A tyrosine stands out on a helix of RloB, a Streptomyces protein, with a valine and a leucine on the following turns and polar residues all around. This is the target site for a 67-residue minibinder with two helices. All structures and outcomes here are predictions, with no binding experiments behind them.

Target sequence, possibly one domain of the protein: MLIVCGSKETERQYLQGLRDHLRNPAVSVVVRGKACSPTQLVAYARVQRDLNRDGYDEVWCVFDVDEYPDVAEAALAARRAGIEIAVSNPCFELWLLLHFADQRGHVDSYRKLLPLLLKHVPGYDKTKVDFAKYRDCVPEAGERARGLDPSGVEHERNPSTGVWRLTGRMVDS

Starting binder: QPNITKEQFDASIARLEALVAEYHRRKAAARGSGRLEREVRAKHREIVAAFERYFPEVSASEERRRQ

Predicted starting complex, target first:
């Protein structure tokens, strides 16, 4: 399994922490340098997979809705290429919040999510994610995330996150 | 510079696509030849290095410090 993240350390540190906890060496987590739009991330993941055609059974892209206008285009490109996506609306910190709380009300941005997350994770720093704080709550976060968007159109629903599909695959690998 | 332009990104992807396509042509042609197979493995390493050069993996802290 190849997981390609944007230029954010948050996703990488969480997903590497989960991989290490599951002791699953078949999961490779790659972070793109320089901020990539969702369509750019999918294009990168496609060419990386094509180079190593037999090296990966699954390829995933992880990205946020927040400031990018091309999320719907990226989702279509990923579908055409057979690449899975884990989209968070507005951002990945929604997935982190769902470990502790059932957020159903609209949340505009990271700035609006941060106070909610700090309530449960004092001293939260998006550059220094400690997976141990989330480890025991991953199944419950998955149930809450699935409840927010049963149809899987996260770019059209706020709040929502598809990360539970990715974490489910990491567990079953 | 925090980001490359869309045109620069697309050009880098097109170049990598061409390199990957040539790699697979050479790999198919190299079957049964140890010399050609070694050249194909060297080409694979070259393409991996090109990925790192065009699209370096950087930490969020390093990226913010450069921006």
């Amino acid at each position: 399994m190849l997981i390609v993240c944007g230029s954010k350390e948050t996703e990488r540190q969480y997903l590497q922490g989960l991989r290490d906890h599951l002791r699953n060496p078949a999961v490779s987590v790659v972070v793109r340098g320089k901020a990539c739009s969702p369509t750019q991330l999918v294009a990168y993941a496609r060419v990386q997979r094509d180079l190593n055609r037999d090296g990966y059974d699954e390829v995933w892209c992880v990205f946020d809705v927040d400031e990018y206008p091309d999320v719907a285009e990226a989702a279509l490109a990923a579908r055409r290429a057979g690449i899975e996506i884990a989209v968070s609306n507005p951002c990945f910190e929604l997935w982190l919040l769902l470990h502790f709380a059932d957020q159903r009300g609209h949340v505009d941005s990271y700035r609006k999510l941060l106070p909610l997350l700090l309530k449960h994770v004092p001293g939260y720093d998006k550059t220094k994610v400690d997976f141990a704080k989330y480890r025991d709550c991953v199944p419950e976060a998955g149930e809450r995330a699935r409840g927010l968007d049963p149809s899987g159109v996260e770019h059209e629903r706020n709040p929502s996150t598809g990360v539970w599909r990715l974490t489910g695959r990491m567990v079953d690998s | 510079q925090p980001n490359i332009t869309k045109e620069q990104f697309d050009a880098s992807i097109a170049r990598l696509e061409a390199l990957v396509a040539e790699y697979h042509r050479r790999k198919a042609a190299a079957r049964g030849s140890g010399r050609l197979e070694r050249e194909v493995r060297a080409k694979h390493r070259e393409i991996v290095a090109a990925f790192e050069r065009y699209f370096p993996e950087v930490s969020a802290s390093e990226e913010r410090r450069r921006q």

That central trio is the target's Tyr44, Val47 and Leu51. Each variant is made from the running best and compared with it, and its mutations carry forward only if it ranks higher.

### Variant 1

I13V shortens an isoleucine on the binder's first helix that rests on target Ala43, Tyr44 and Val47. On the second helix, F55A removes a ring lying against target Arg32 and Tyr44, and E63M replaces a glutamate grazing target Ser7.

The variant ranks far lower than the start. The binder shifts, Val13 only skims the old partners, and Ala55 and Met63 make no lasting contact. Lost hydrophobic packing is the likely cause.

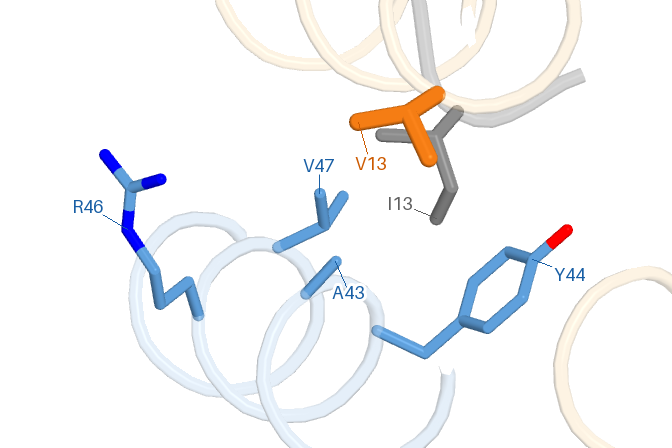
I13V beside target Ala43, Tyr44 and Val47, with the old side chain gray, the new one orange and target residues blue. Here and below, any dashes link polar atoms that lie close in one sampled model; only those that persist from model to model count as bonds in the text.

### Variant 2

F55N puts a small amide where the ring meets target Arg32 and Tyr44, while A60Y enlarges an alanine brushing target Glu9 and Thr127.

Predicted affinity is much lower. Asn55 keeps those neighbors and hydrogen bonds to the target's Gly33 backbone, but Tyr60 finds no partner and binder His44 loses its contacts in a shifted pose. An amide probably replaces a hydrophobic surface poorly.

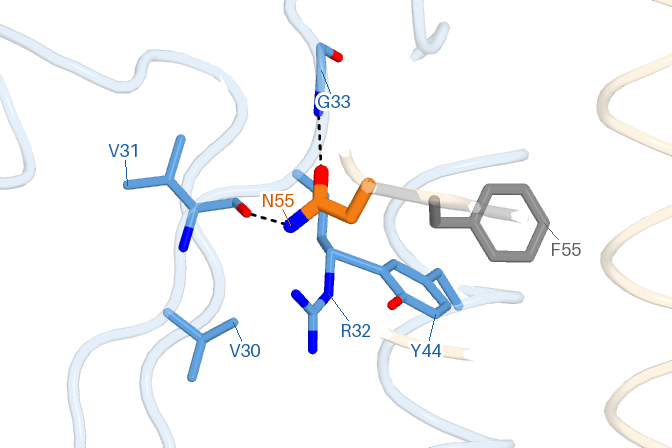
F55N with target Arg32, Gly33 and Tyr44.

### Variant 3

Midway along the second helix, V48Q replaces a valine that just reaches target Leu51. F51L trims a ring covering target Tyr44, Val47, Gln48 and Leu51.

This pair scores above the start and becomes the running best. Binder Gln48 hydrogen bonds to the target's Gln48 and leans on its Leu51, while the new leucine still covers target Tyr44, Val47 and Gln48. Adding a polar bond while keeping most of the packing plausibly helps, though neither mutation is tested alone.

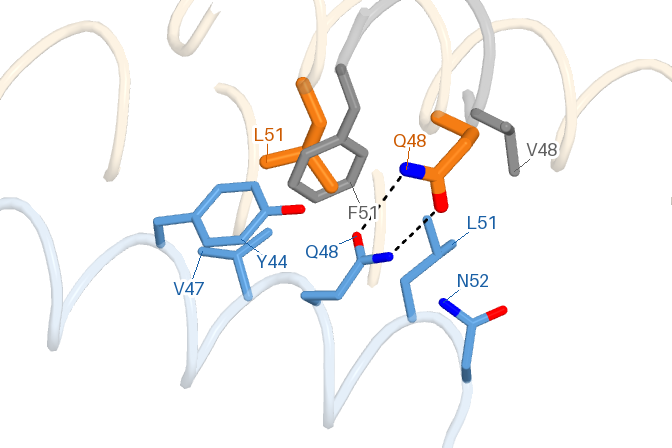
F51L and V48Q facing target Tyr44, Val47, Gln48 and Leu51.

### Variant 4

F9Y adds a hydroxyl to the first-helix ring on target Gln40 and Ala43. E17Q neutralizes the salt-bridge partner of target Arg46, and L51N makes the newly installed leucine polar.

The result falls far below the running best. Tyr9 hydrogen bonds to the target's Gln40 backbone and Asn51 to its Gln48, but the salt bridge and the leucine's packing disappear. An amide likely suits the target's Tyr44 and Val47 badly.

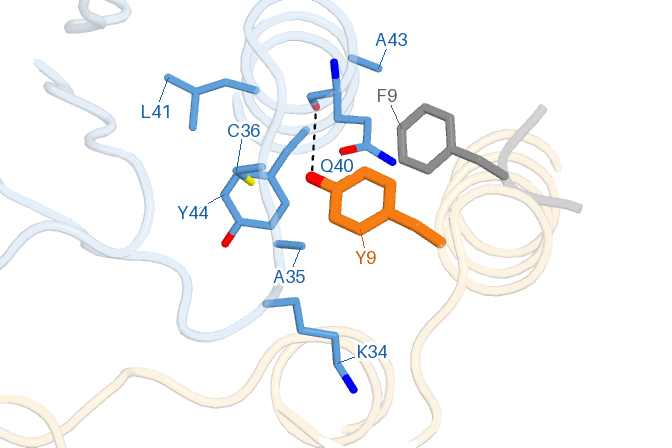
F9Y near target Cys36, Gln40 and Ala43.

### Variant 5

F9Y returns, alongside P2A in a loop with no stable target contact and E57I, which replaces a glutamate paired with target Arg32.

It ranks lower. Tyr9 again bonds to the target's Gln40 backbone, Ile57 grazes target Ala35, and the binder moves, losing its backbone hydrogen bond to target Gly33. Losing that bond and the salt bridge may explain the drop.

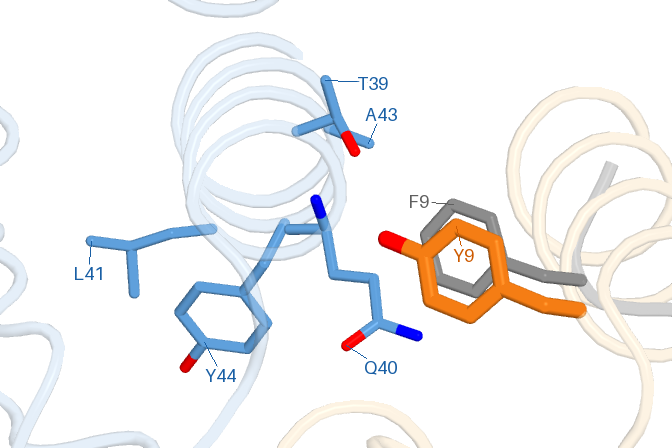
F9Y with target Gln40, Ala43 and Tyr44.

### Variant 6

E52M and E57V remove second-helix glutamates that both pair with target Arg32. E63R reverses a charge that touches target Lys8 and bonds to the backbone of target Glu9.

Predicted affinity is lower. Arg63 forms a salt bridge with Glu9, but Met52 merely rests against Arg32 and Val57 hardly reaches it. Leaving that arginine without its acidic partners probably outweighs the gain.

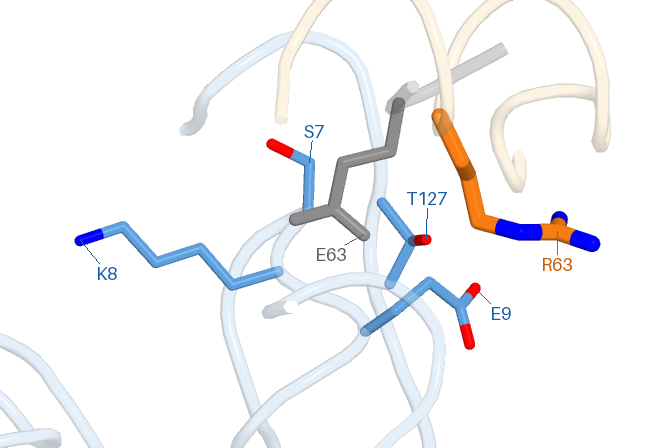
E63R beside target Lys8 and Glu9.

### Variant 7

E63S shortens the same glutamate by target Lys8 and Glu9. R64H replaces an arginine that hydrogen bonds to target Thr127, close to the positive Lys128.

The ranking hardly moves. Ser63 brushes target Ser7 and His64 has no steady partner, suggesting that the old contacts contribute little overall.

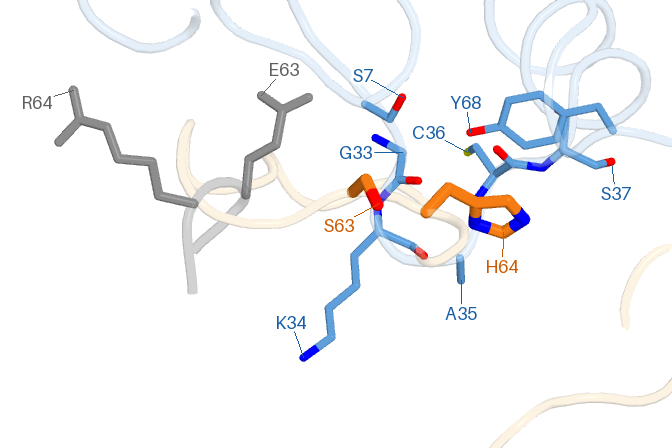
E63S and R64H, with the old binder laid onto the new pose, near target Ser7, Lys34 and Tyr68.

### Variant 8

F9W enlarges the ring on target Gln40 and Ala43, L51F restores phenylalanine over target Tyr44, Val47 and Gln48, and E63Y replaces the glutamate at target Lys8 and Glu9.

This variant scores about level with the running best. Trp9 bonds to the target's Gln40 backbone, Phe51 regains target Leu51, and Tyr63 spreads across target Ser7 through Thr10 and Thr127. The contacts don't explain why this brings no gain.

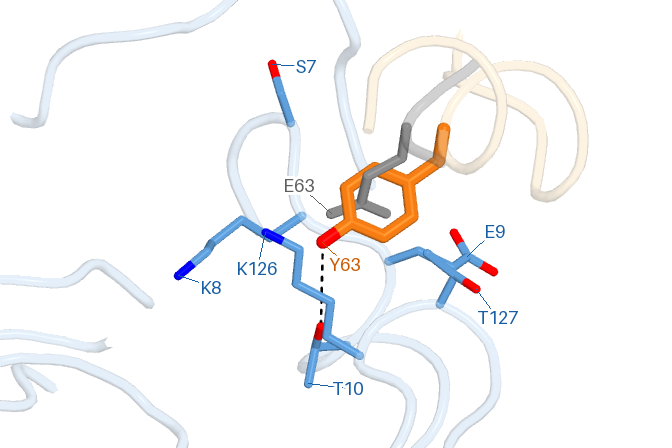
E63Y among target Ser7, Lys8, Glu9, Thr10 and Thr127.

### Variant 9

H44I replaces a second-helix histidine that lies on target Leu51 and hydrogen bonds to target Asn52. E52Q neutralizes a partner of target Arg32, and R64N shortens the arginine bonded to target Thr127.

Predicted affinity drops sharply. Ile44 loses hold of the target, Gln52 scarcely reaches Arg32, and Asn64 rests on Thr127. Since Arg64 was replaceable in variant 7, the other two mutations are the likelier causes.

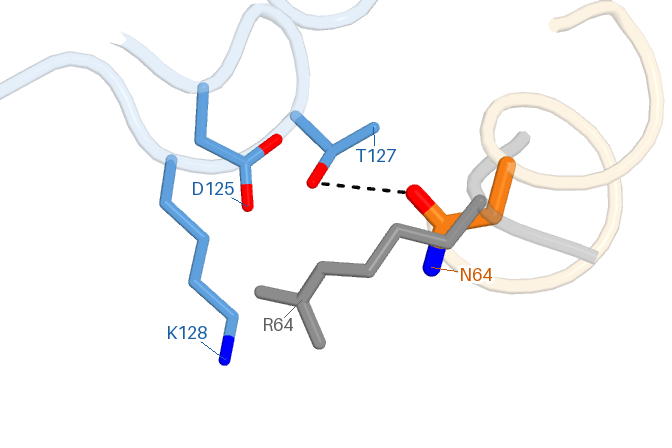
R64N near target Asp125, Thr127 and Lys128.

### Variant 10

Toward the binder's C-terminus, A60V enlarges an alanine on target Glu9, E63D shortens the glutamate at target Lys8 and Glu9, and R66H changes an arginine with no regular partner.

The rank is essentially unchanged. Val60 and Asp63 only graze Glu9, and His66 stays free, again suggesting a tolerant tail.

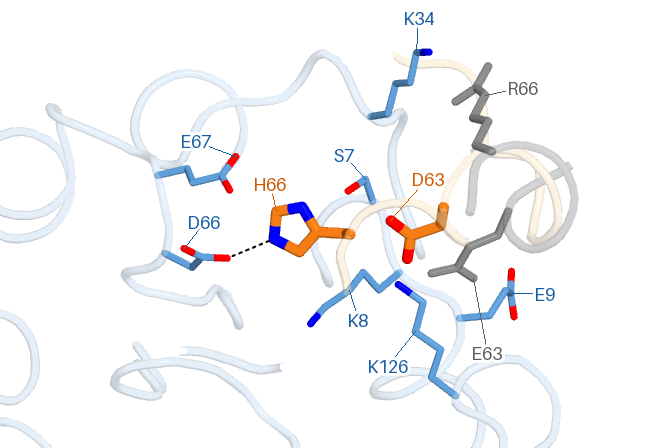
E63D and R66H with target Lys8, Glu9 and Glu67.

### Variant 11

Y23W enlarges a first-helix ring on target Leu51. F55N replaces the phenylalanine now touching target Arg32, Cys36 and Tyr44, and E63I removes the glutamate at target Lys8 and Glu9.

The combination scores far below the running best. Trp23 keeps its contact, but Asn55 retains only Arg32, Ile63 disengages, and the shifted binder lets go of target Gly33. As in variant 2, lost hydrophobic bulk at position 55 is a likely cause.

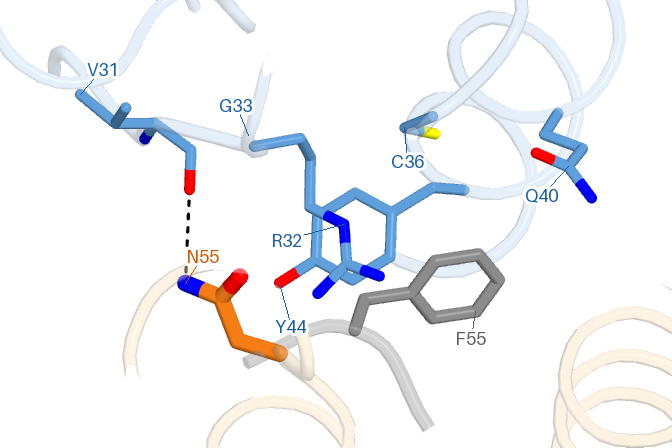
F55N beside target Arg32, Cys36 and Tyr44.

### Variant 12

On the first helix, L16F enlarges a leucine that just reaches target Val47, and E17R reverses the charge paired with target Arg46.

The variant ranks higher, so both mutations carry forward. In a shifted pose, Phe16 settles onto Val47, while Arg17 sits near the like-charged Arg46. Better packing may outweigh that repulsion, though the two effects cannot be separated.

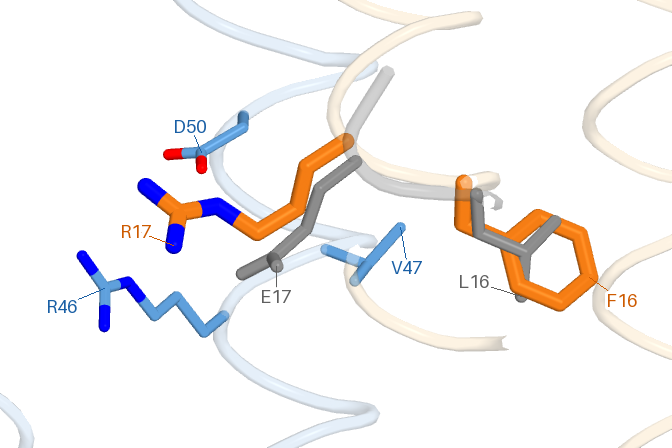
E17R and L16F facing target Arg46, Val47 and Asp50.

### Variant 13

L51F again replaces the leucine on target Tyr44, Val47 and Gln48. E52Q neutralizes a glutamate now paired with target Lys34 and hydrogen bonded to target Tyr44 and Gln48, while R64M changes a currently unengaged arginine.

Predicted affinity is lower. The pose moves, with Phe51 keeping the leucine's partners, Met64 free and Gln52 only brushing target Gln48. The loss of the glutamate's polar network seems the best explanation.

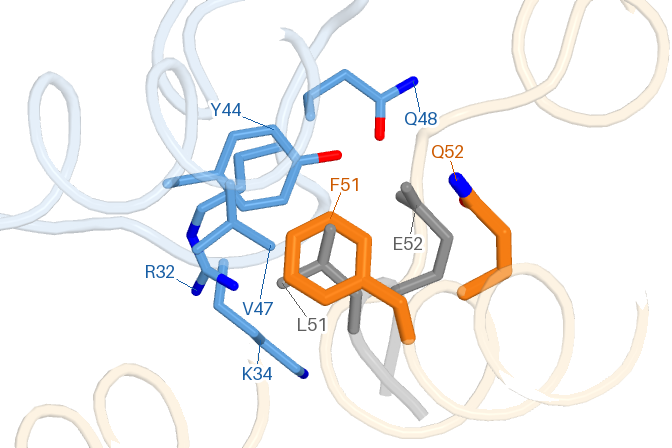
L51F and E52Q with target Lys34, Tyr44, Val47 and Gln48.

### Variant 14

F55M puts a flexible side chain where the ring now meets target Lys34, Gln40 and Tyr44. P56D replaces a proline whose backbone bonds to that of target Ala35, and E37Q alters a second-helix position without stable contacts.

This one scores above the running best and takes its place. Met55 lies against target Cys36 and Tyr44, while Asp56 and Gln37 have no steady partners. As the binder resettles, its Glu52 pairs with target Arg32 and its Glu62 bonds to target Gln40. Methionine apparently supplies enough hydrophobic surface, and the gain may come from the new pose.

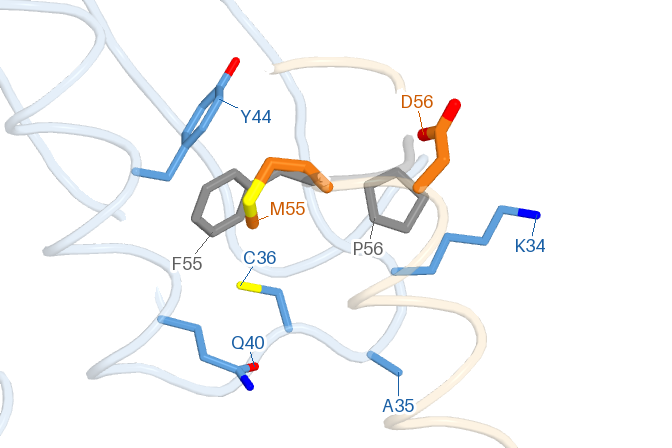
F55M and P56D near target Ala35, Cys36 and Tyr44.

### Variant 15

I47V trims a second-helix isoleucine on target Leu51. R66Q replaces an arginine that now pairs with target Glu67 and rests on target Tyr68.

Predicted affinity stays about the same. Binder Val47 keeps the packing, while Gln66 loses the salt bridge and only skims Tyr68. That peripheral bridge may matter little, or a regained hydrogen bond between the two chains' Gln48 residues may compensate.

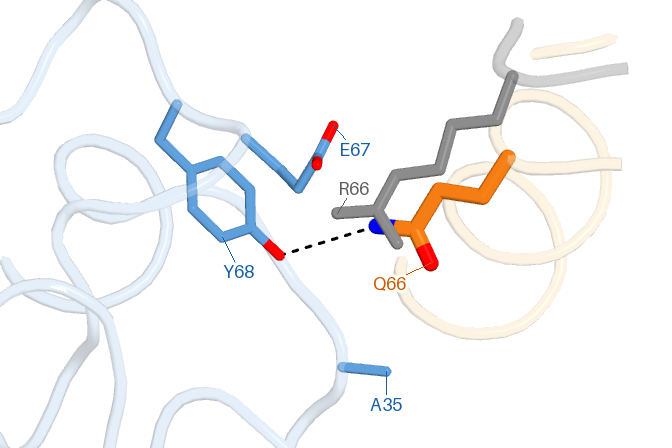
R66Q beside target Glu67 and Tyr68.

### Variant 16

N3D and S33N change binder loops, and A60E changes the second helix, all at positions with no lasting target contact.

The variant ranks alongside the running best. The new residues also stay off the target, which probably explains the tie. A salt bridge between binder Arg17 and target Asp50 disappears without evident cost.

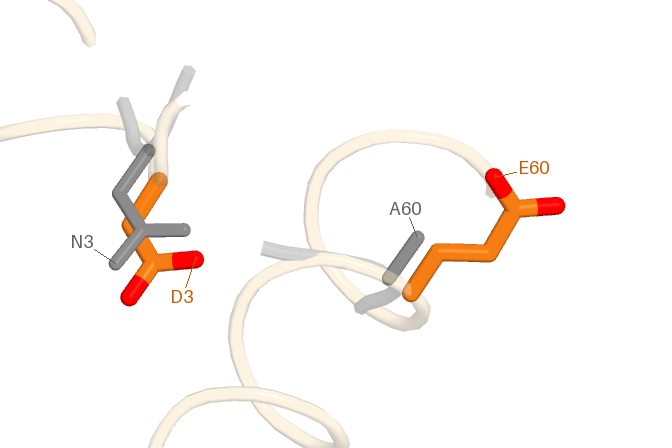
N3D and A60E, with no target residue close enough to draw.

### The overall best and what the predictions favor

Variant 14 is the overall best and ranks far above the start, carrying L16F, E17R, E37Q, V48Q, F51L, F55M and P56D.

Final binder: QPNITKEQFDASIARFRALVAEYHRRKAAARGSGRLQREVRAKHREIQAALERYMDEVSASEERRRQ

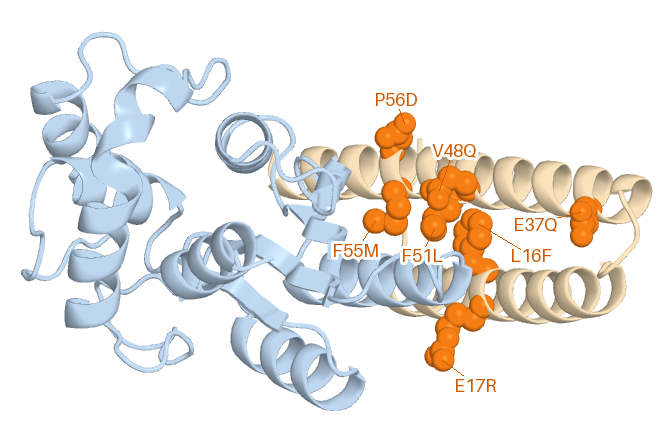
The final complex, with the target pale blue, the binder pale orange and side chains that differ from the start as orange spheres.

Because the mutations come in groups, lessons about single positions are inferences. The predictions favor hydrophobic cover along the target helix. Binder Phe9, Ile13 and Phe16 cover target Ala43 and Val47, and binder Leu51 and Met55 meet target Tyr44. Binder Val20, Tyr23, Ile47 and Gln48 surround target Leu51.

Around that core, they favor well-placed polar groups. Binder His44 bonds to target Asn52, and the unvaried His24 bonds to target Asp50 and Arg53. Binder Glu52 links target Arg32, Tyr44 and Gln48, and every variant replacing it ranks lower.

Extra contacts from binder position 63 bring no evident gain, so the predictions point to the core: keep position 55 sizeable and nonpolar, and avoid shrinking Ile13, putting asparagine at 51 or 55, or giving up His44 or the charge on Glu52.